# Side-chain swaps in a nanobody against a bacterial CinA family protein

The target was a bacterial CinA family protein: MDELVKKLIANNLTIASCESLTGGLFAASLTKVSGVSKVYKGSLITYQNDAKIRLLGLFNEEIGRYGVISEYTASFMALKTKELLDVDIALSFTGNAGPDTLEGKKVGLVYIGICIKDKIKVFECNFNGNRDEIRNQSIDFAKKILLDYLSGKDLI

The starting nanobody, numbered sequentially like the target: QVQLVETGGGLVQAGGSLRLSCAASGSTLSGYFMGWFRQAPGKEREFVATIYWNTDFTYYADSVKGRFTISRDNGKNMVYLQMHSLKPEDTAIYYCAANKGGGLTVPSRATYWGQGTQVTVSS

Predicted starting complex, target first:
Amino acid sequence: MDELVKKLIANNLTIASCESLTGGLFAASLTKVSGVSKVYKGSLITYQNDAKIRLLGLFNEEIGRYGVISEYTASFMALKTKELLDVDIALSFTGNAGPDTLEGKKVGLVYIGICIKDKIKVFECNFNGNRDEIRNQSIDFAKKILLDYLSGKDLI
Amino acid sequence: QVQLVETGGGLVQAGGSLRLSCAASGSTLSGYFMGWFRQAPGKEREFVATIYWNTDFTYYADSVKGRFTISRDNGKNMVYLQMHSLKPEDTAIYYCAANKGGGLTVPSRATYWGQGTQVTVSS
Repeated sequence: MDELVKKLIANNLTIASCESLTGGLFAASLTKVSGVSKVYKGSLITYQNDAKIRLLGLFNEEIGRYGVISEYTASFMALKTKELLDVDIALSFTGNAGPDTLEGKKVGLVYIGICIKDKIKVFECNFNGNRDEIRNQSIDFAKKILLDYLSGKDLI
Repeated sequence: QVQLVETGGGLVQAGGSLRLSCAASGSTLSGYFMGWFRQAPGKEREFVATIYWNTDFTYYADSVKGRFTISRDNGKNMVYLQMHSLKPEDTAIYYCAANKGGGLTVPSRATYWGQGTQVTVSS
């Protein structure tokens, strides 16, 4: 996280997250870094469906149709968080950390959304391991994608 | 108040292409989800595609994914639906729709509707 925060500061880019399965772990990992308040504005923890409805305006029929573990929900989480917190970069994390299947979807299925400027991309990830490992892999994946973007790679 | 006017409907052979246009007037579209819905005879109005005005976010019904592309022209306040590889089952009245602040993948979310444009795909 130190490298990510340094690059965000150097590029004068602000960041936020919308976290479901990760429960704030991205924010907690990021805020361990000294000086992070220059670039980190905050996060929305939308753990339950009702929190997604109330904080983001996700519609209940859409949750019923697509589920919250979906490309659609990850996209919606990222784009709404970017606008609500007025940041340059917003991340979203929604998926199944286990141990049971959710929405008929396997353990380790995680959608990670990134909204930067007027672009949005969602990565469908299939992580292995227990609940803690899946949550940590989600954070590591998002960090890797952000570092690649900030290094000039055309990933978004 | 947002007013929406669709154009570009018509008759096309199966496998053909067609581009629908939706002109929006009466407000800026910043913060709006724009979309296309369609209604075949005797069926309910169904979601086709949506786009968020402020980003490149798009989302498609499974039945059209890979064949249809929704896009926008910010300067002209226009939304488009480019349709390729058309099938007889794509025959419907196509409606442009808009909703501010929330997603637009179900008809009940639409605040504004256009009058519709007929698309007929012959075999």

Every structure and binding effect described here was predicted by computer, not measured.

## G31N

The first candidate changed the binder's Gly31, a CDR1 residue with no consistent target contact. The swap was predicted to be tolerated, with no real gain, so the starting design remained the incumbent. Asn31 hydrogen-bonded to the target's Glu83, but the binder's Asn54 lost its own bond there and Tyr52 its packing, possibly an even trade.

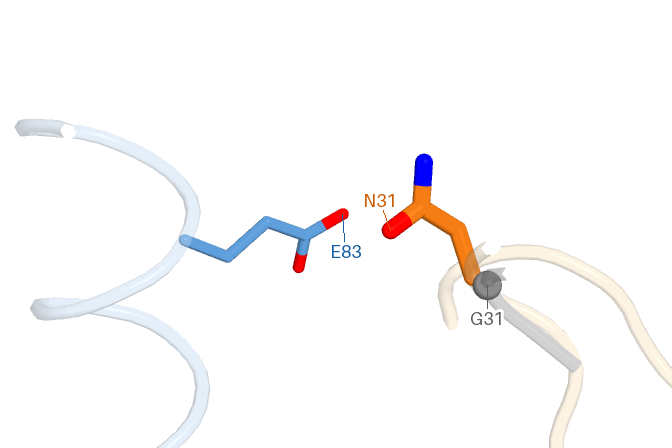
G31N beside the target's Glu83, with the old side chain gray, the new one orange and target residues blue. Throughout, dashed lines are the polar contacts of just the one model drawn; the text follows the consensus of the predictions, so the two can differ.

## F57I

The binder's Phe57, in CDR2, nestled against the target's Tyr72, Ser75, Leu79 and Ile120. Isoleucine here was predicted to destabilize the complex severely. Its placement was too uncertain to read contacts from, but a smaller, branched side chain probably could not fill this mostly hydrophobic site as the ring had.

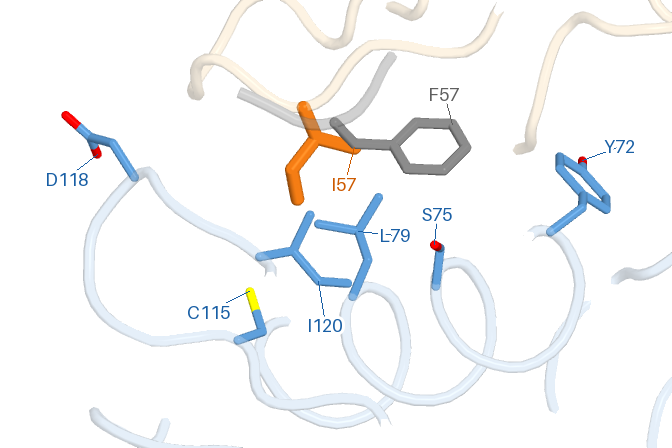
F57I among the target's Tyr72, Ser75, Leu79 and Ile120.

## G103D

In CDR3, the binder's Gly103 only grazed the target's Glu62, Tyr72 and Phe76. Aspartate was computed to be highly unfavorable, and no reliable binding arrangement emerged. It may have crowded a tight spot while bringing negative charge near Glu62.

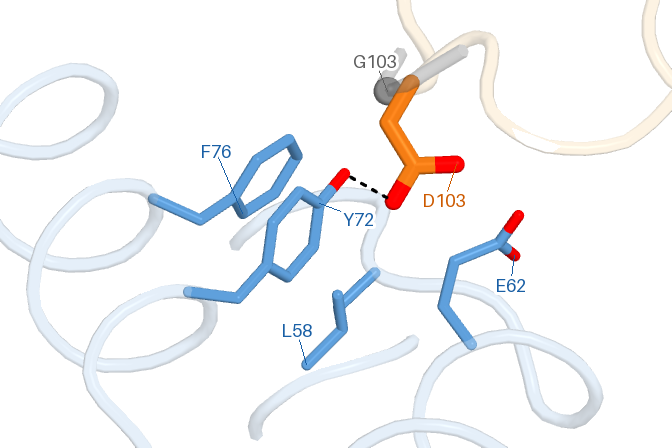
G103D with the target's Glu62, Tyr72 and Phe76.

## N54K

The binder's Asn54, in CDR2, hydrogen-bonded to the target's Glu83. With lysine there, the candidate came out level in the prediction and was not kept. Lys54 merely brushed the target's Glu83 and Asp118, forming no salt bridge, so the original bond seemed dispensable.

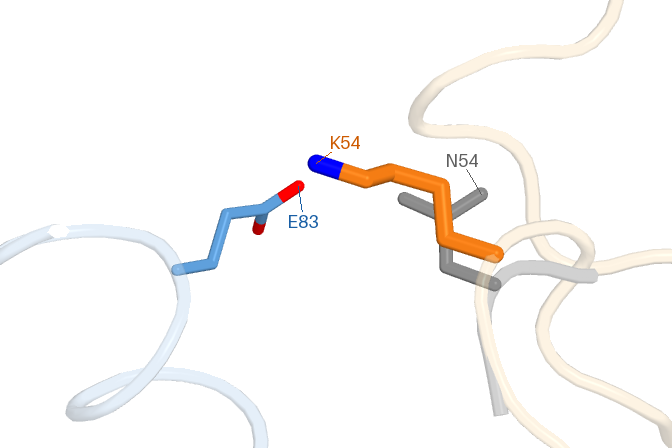
N54K next to the target's Glu83.

## F57E

This swap put glutamate in place of the binder's Phe57, the ring resting on the target's Tyr72, Ser75, Leu79 and Ile120. It was predicted to be very damaging, and the modelled complex was unreliable. As with isoleucine, losing the ring was the likely problem, perhaps compounded by the cost of burying a charge.

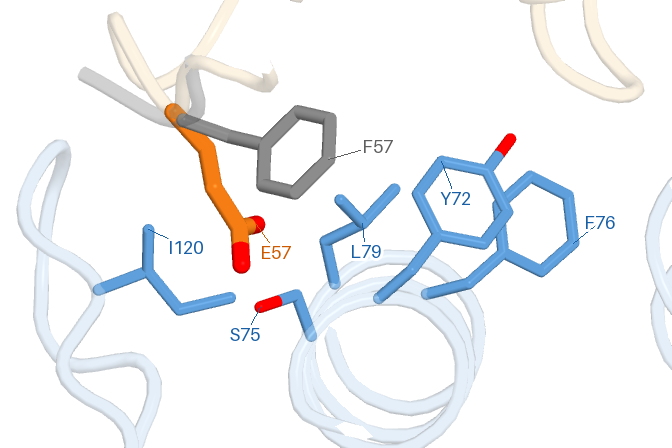
F57E laid onto the earlier design's pose, with the target's Tyr72, Ser75, Leu79 and Ile120.

## Y59F

The binder's Tyr59, in CDR2, lay against the target's Tyr66 and Tyr72. Phenylalanine, the same ring without a hydroxyl, was computed to be favorable, and this candidate became the incumbent. Both contacts persisted. The hydroxyl had no evident bonding partner on the target, so a wholly nonpolar side chain may have suited the spot better.

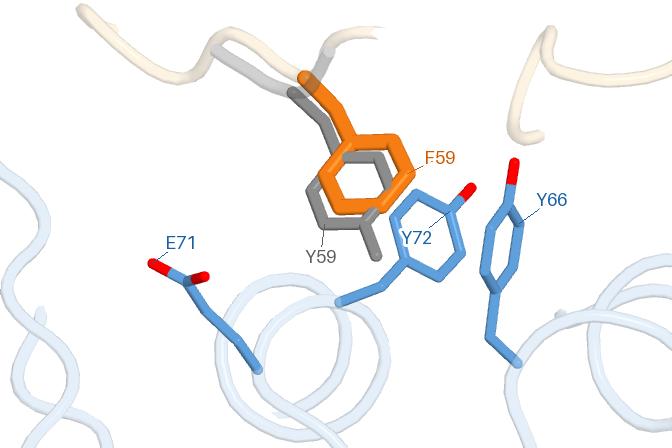
Y59F against the target's Tyr66 and Tyr72.

## G103A

Alanine replaced the binder's Gly103, which had sat at the fringe of the target's Glu62, Tyr72 and Phe76. The candidate came out behind in the prediction, although Ala103 made contact with Phe76. Taken with the aspartate result, this suggested that the loop needed glycine's small size or backbone freedom.

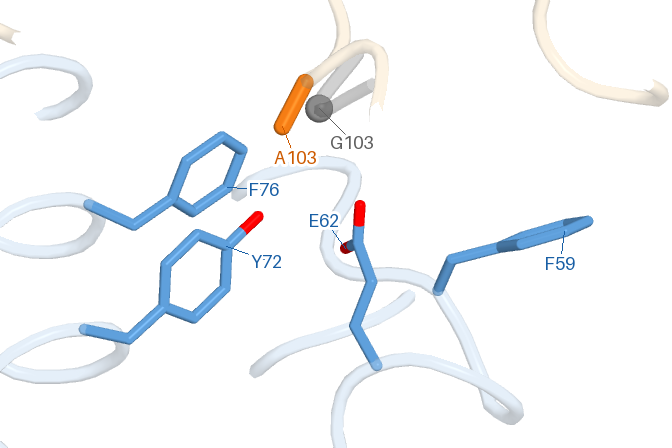
G103A near the target's Glu62, Tyr72 and Phe76.

## V106F

In the incumbent, the binder's CDR3 residue Val106 leaned on the target's Glu61. Phenylalanine was predicted to boost binding greatly, and it was carried forward alongside Y59F. The ring spread across the target's Phe59, Glu61, Glu62 and Arg65. Charged residues have nonpolar stretches in their side chains, and covering these probably contributed to the gain, which came even as the binder's Asn54 let go of the target's Glu83.

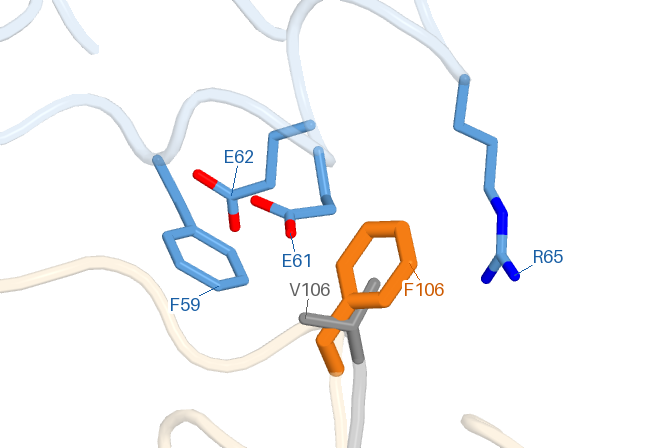
V106F with the target's Phe59, Glu61, Glu62 and Arg65.

## T55H

The binder's Thr55, in CDR2, rested on the target's Asp118. A swap to histidine was predicted to diminish binding. His55 kept that contact, reached the target's Leu79, and hydrogen-bonded to its Lys82 and Lys117 backbone. Elsewhere, the binder's Lys65 gained a salt bridge to the target's Glu71. However, the binder's Asp56 lost its bond to the backbone of the target's Ile120, which may have outweighed the additions.

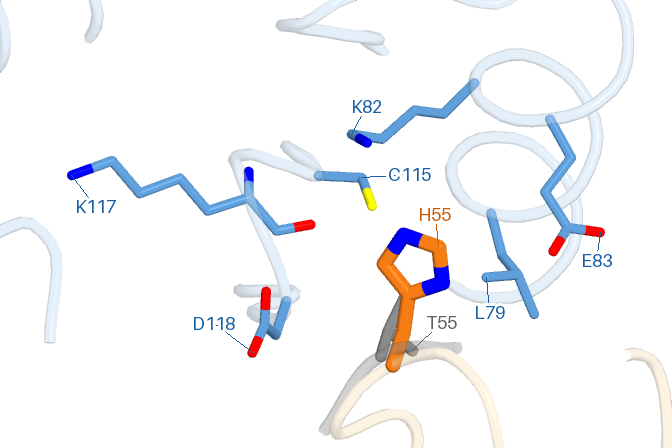
T55H amid the target's Leu79, Lys82, Lys117 and Asp118.

## F59I

Next, isoleucine replaced the binder's Phe59, which touched the target's Tyr66 and Tyr72. The change was computed to be roughly neutral, and phenylalanine stayed. Ile59 reached both tyrosines, though the binder's Thr105 slipped off Tyr72. Nonpolar bulk apparently mattered more here than an aromatic ring.

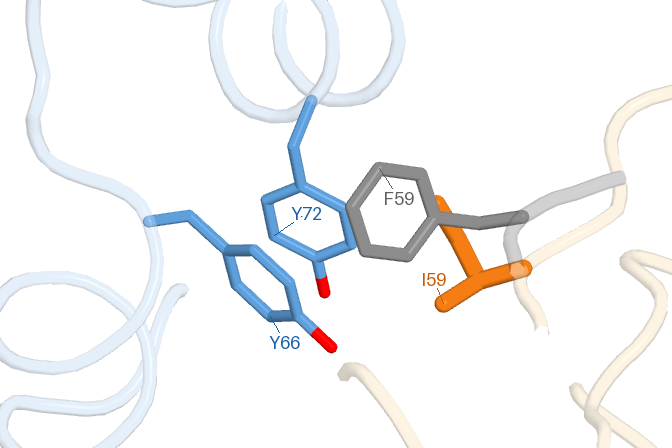
F59I beside the target's Tyr66 and Tyr72.

## R109K

The binder's Arg109, in CDR3, sat against the target's Phe59. Lysine was predicted to stabilize the complex, and it joined Y59F and V106F in the incumbent. Lys109 retained the contact and added a salt bridge to the target's Glu61, so the same charge was plausibly better placed. The binder's Tyr52 and Asn54 also regained contacts with the target's Glu83, while its Phe106 drew away from the target's Phe59.

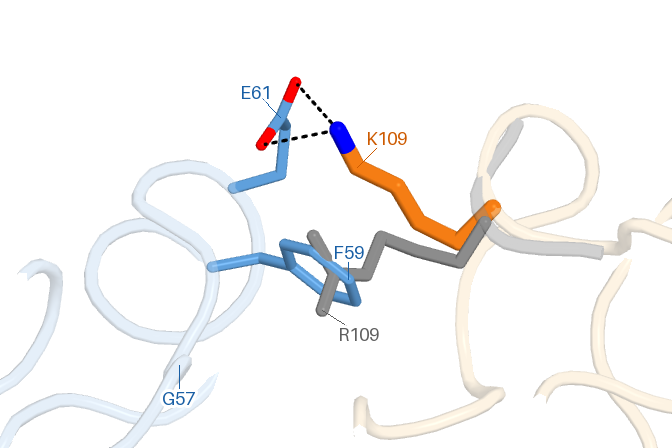
R109K with the target's Phe59 and Glu61.

## G102M

The binder's Gly102, in CDR3, skimmed the target's Gly57 and Phe59. With methionine, the candidate fell far behind in the prediction. Met102 found little to grip, only brushing those residues and the target's Phe76. The binder's Thr105 lost a backbone hydrogen bond to the target's Arg65, and contacts with Glu83 thinned, hinting that the added bulk had disturbed the fit.

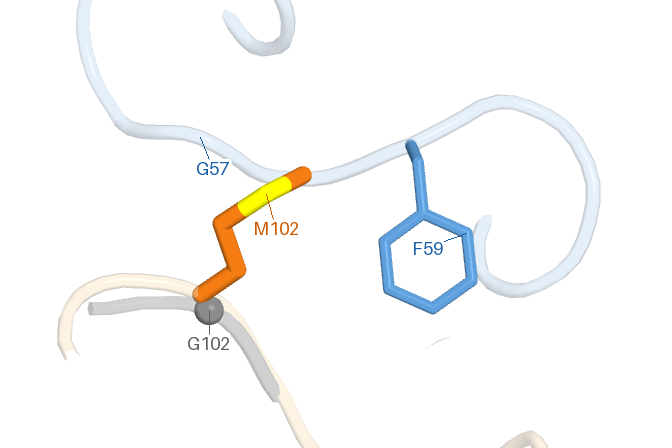
G102M near the target's Gly57 and Phe59.

## G101A

The backbone of the binder's Gly101, also in CDR3, hydrogen-bonded to the target's Lys80. Alanine was predicted to be tolerated but no better, and the incumbent stood. The bond survived, as it could without any particular side chain. The binder's Tyr52 and Asn54 again lost contacts with the target's Glu83, at no apparent cost.

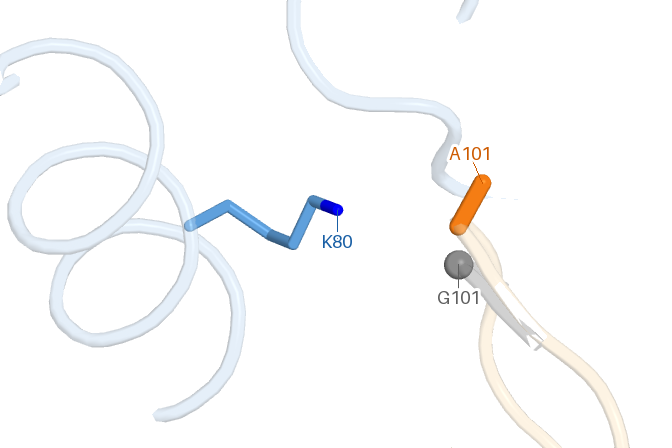
G101A next to the target's Lys80.

## F33M

In CDR1, the binder's Phe33 pressed against the target's Phe76. Methionine was computed to be unfavorable. Met33 touched both Phe76 and Leu79, yet the backbone bonds from the binder's Gly101 and Thr105 to the target's Lys80 and Arg65 disappeared. The rigid ring may have helped hold CDR3 in position.

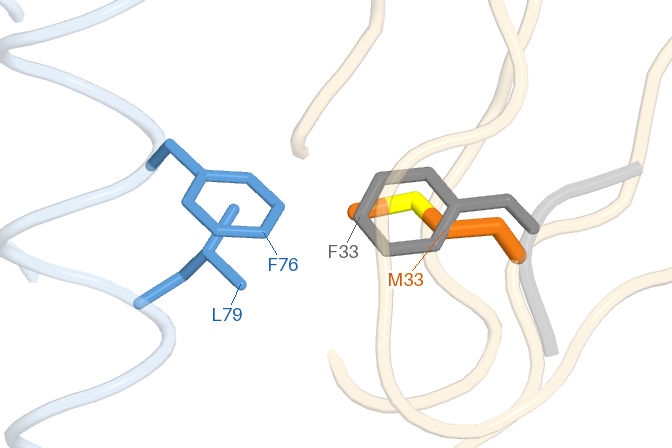
F33M with the target's Phe76 and Leu79.

## F33L

This candidate put leucine in place of the binder's Phe33, the partner of the target's Phe76. The prediction found it strongly damaging. Leu33 still met Phe76, but the binder's Gly101 again lost its bond to the target's Lys80, and contacts with Glu83 dwindled. Both swaps suggested that hydrophobicity could not substitute for the ring's shape.

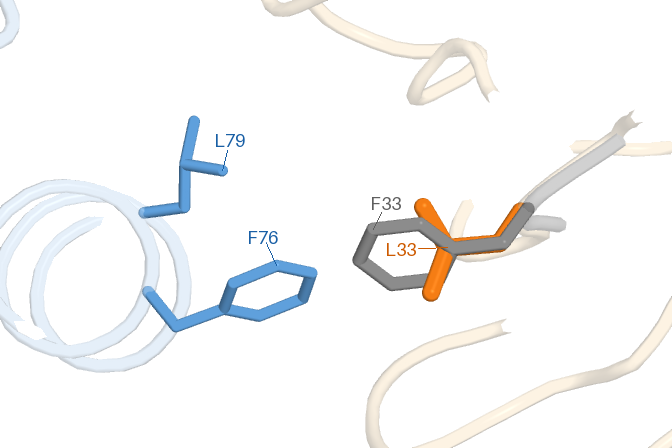
F33L beside the target's Phe76 and Leu79.

## What the predictions favored

The best design carried Y59F, V106F and R109K. It came out far ahead of the start in the prediction, with a confidently modelled interface.

Its sequence: QVQLVETGGGLVQAGGSLRLSCAASGSTLSGYFMGWFRQAPGKEREFVATIYWNTDFTFYADSVKGRFTISRDNGKNMVYLQMHSLKPEDTAIYYCAANKGGGLTFPSKATYWGQGTQVTVSS

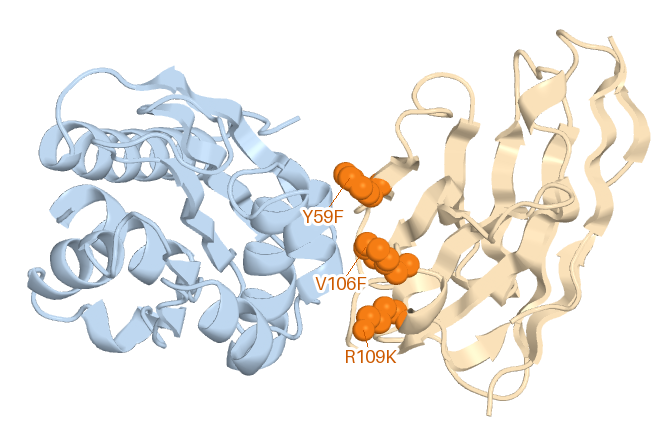
The whole final complex, with the target pale blue, the binder pale orange and the side chains that differ from the start as orange spheres.

The predictions favored phenylalanine at three binder positions: 33 against the target's Phe76, 57 among its Tyr72, Ser75, Leu79 and Ile120, and 106 across its Glu61, Glu62 and Arg65. Binder position 59 did well with either phenylalanine or isoleucine against the target's Tyr66 and Tyr72, and position 109 with lysine paired to its Glu61.

Among polar contacts, hydrogen bonds from the binder's Asp56 to the target's Ile120 backbone, and from the CDR3 backbone to its Lys80 and Arg65, appeared worth preserving. Contacts with the target's Glu83 came and went without tracking the outcome.

The swaps to avoid, by these predictions, were those that removed the ring at binder position 33 or 57, enlarged Thr55 to histidine, or added a side chain at Gly102 or Gly103, where glycine fared best.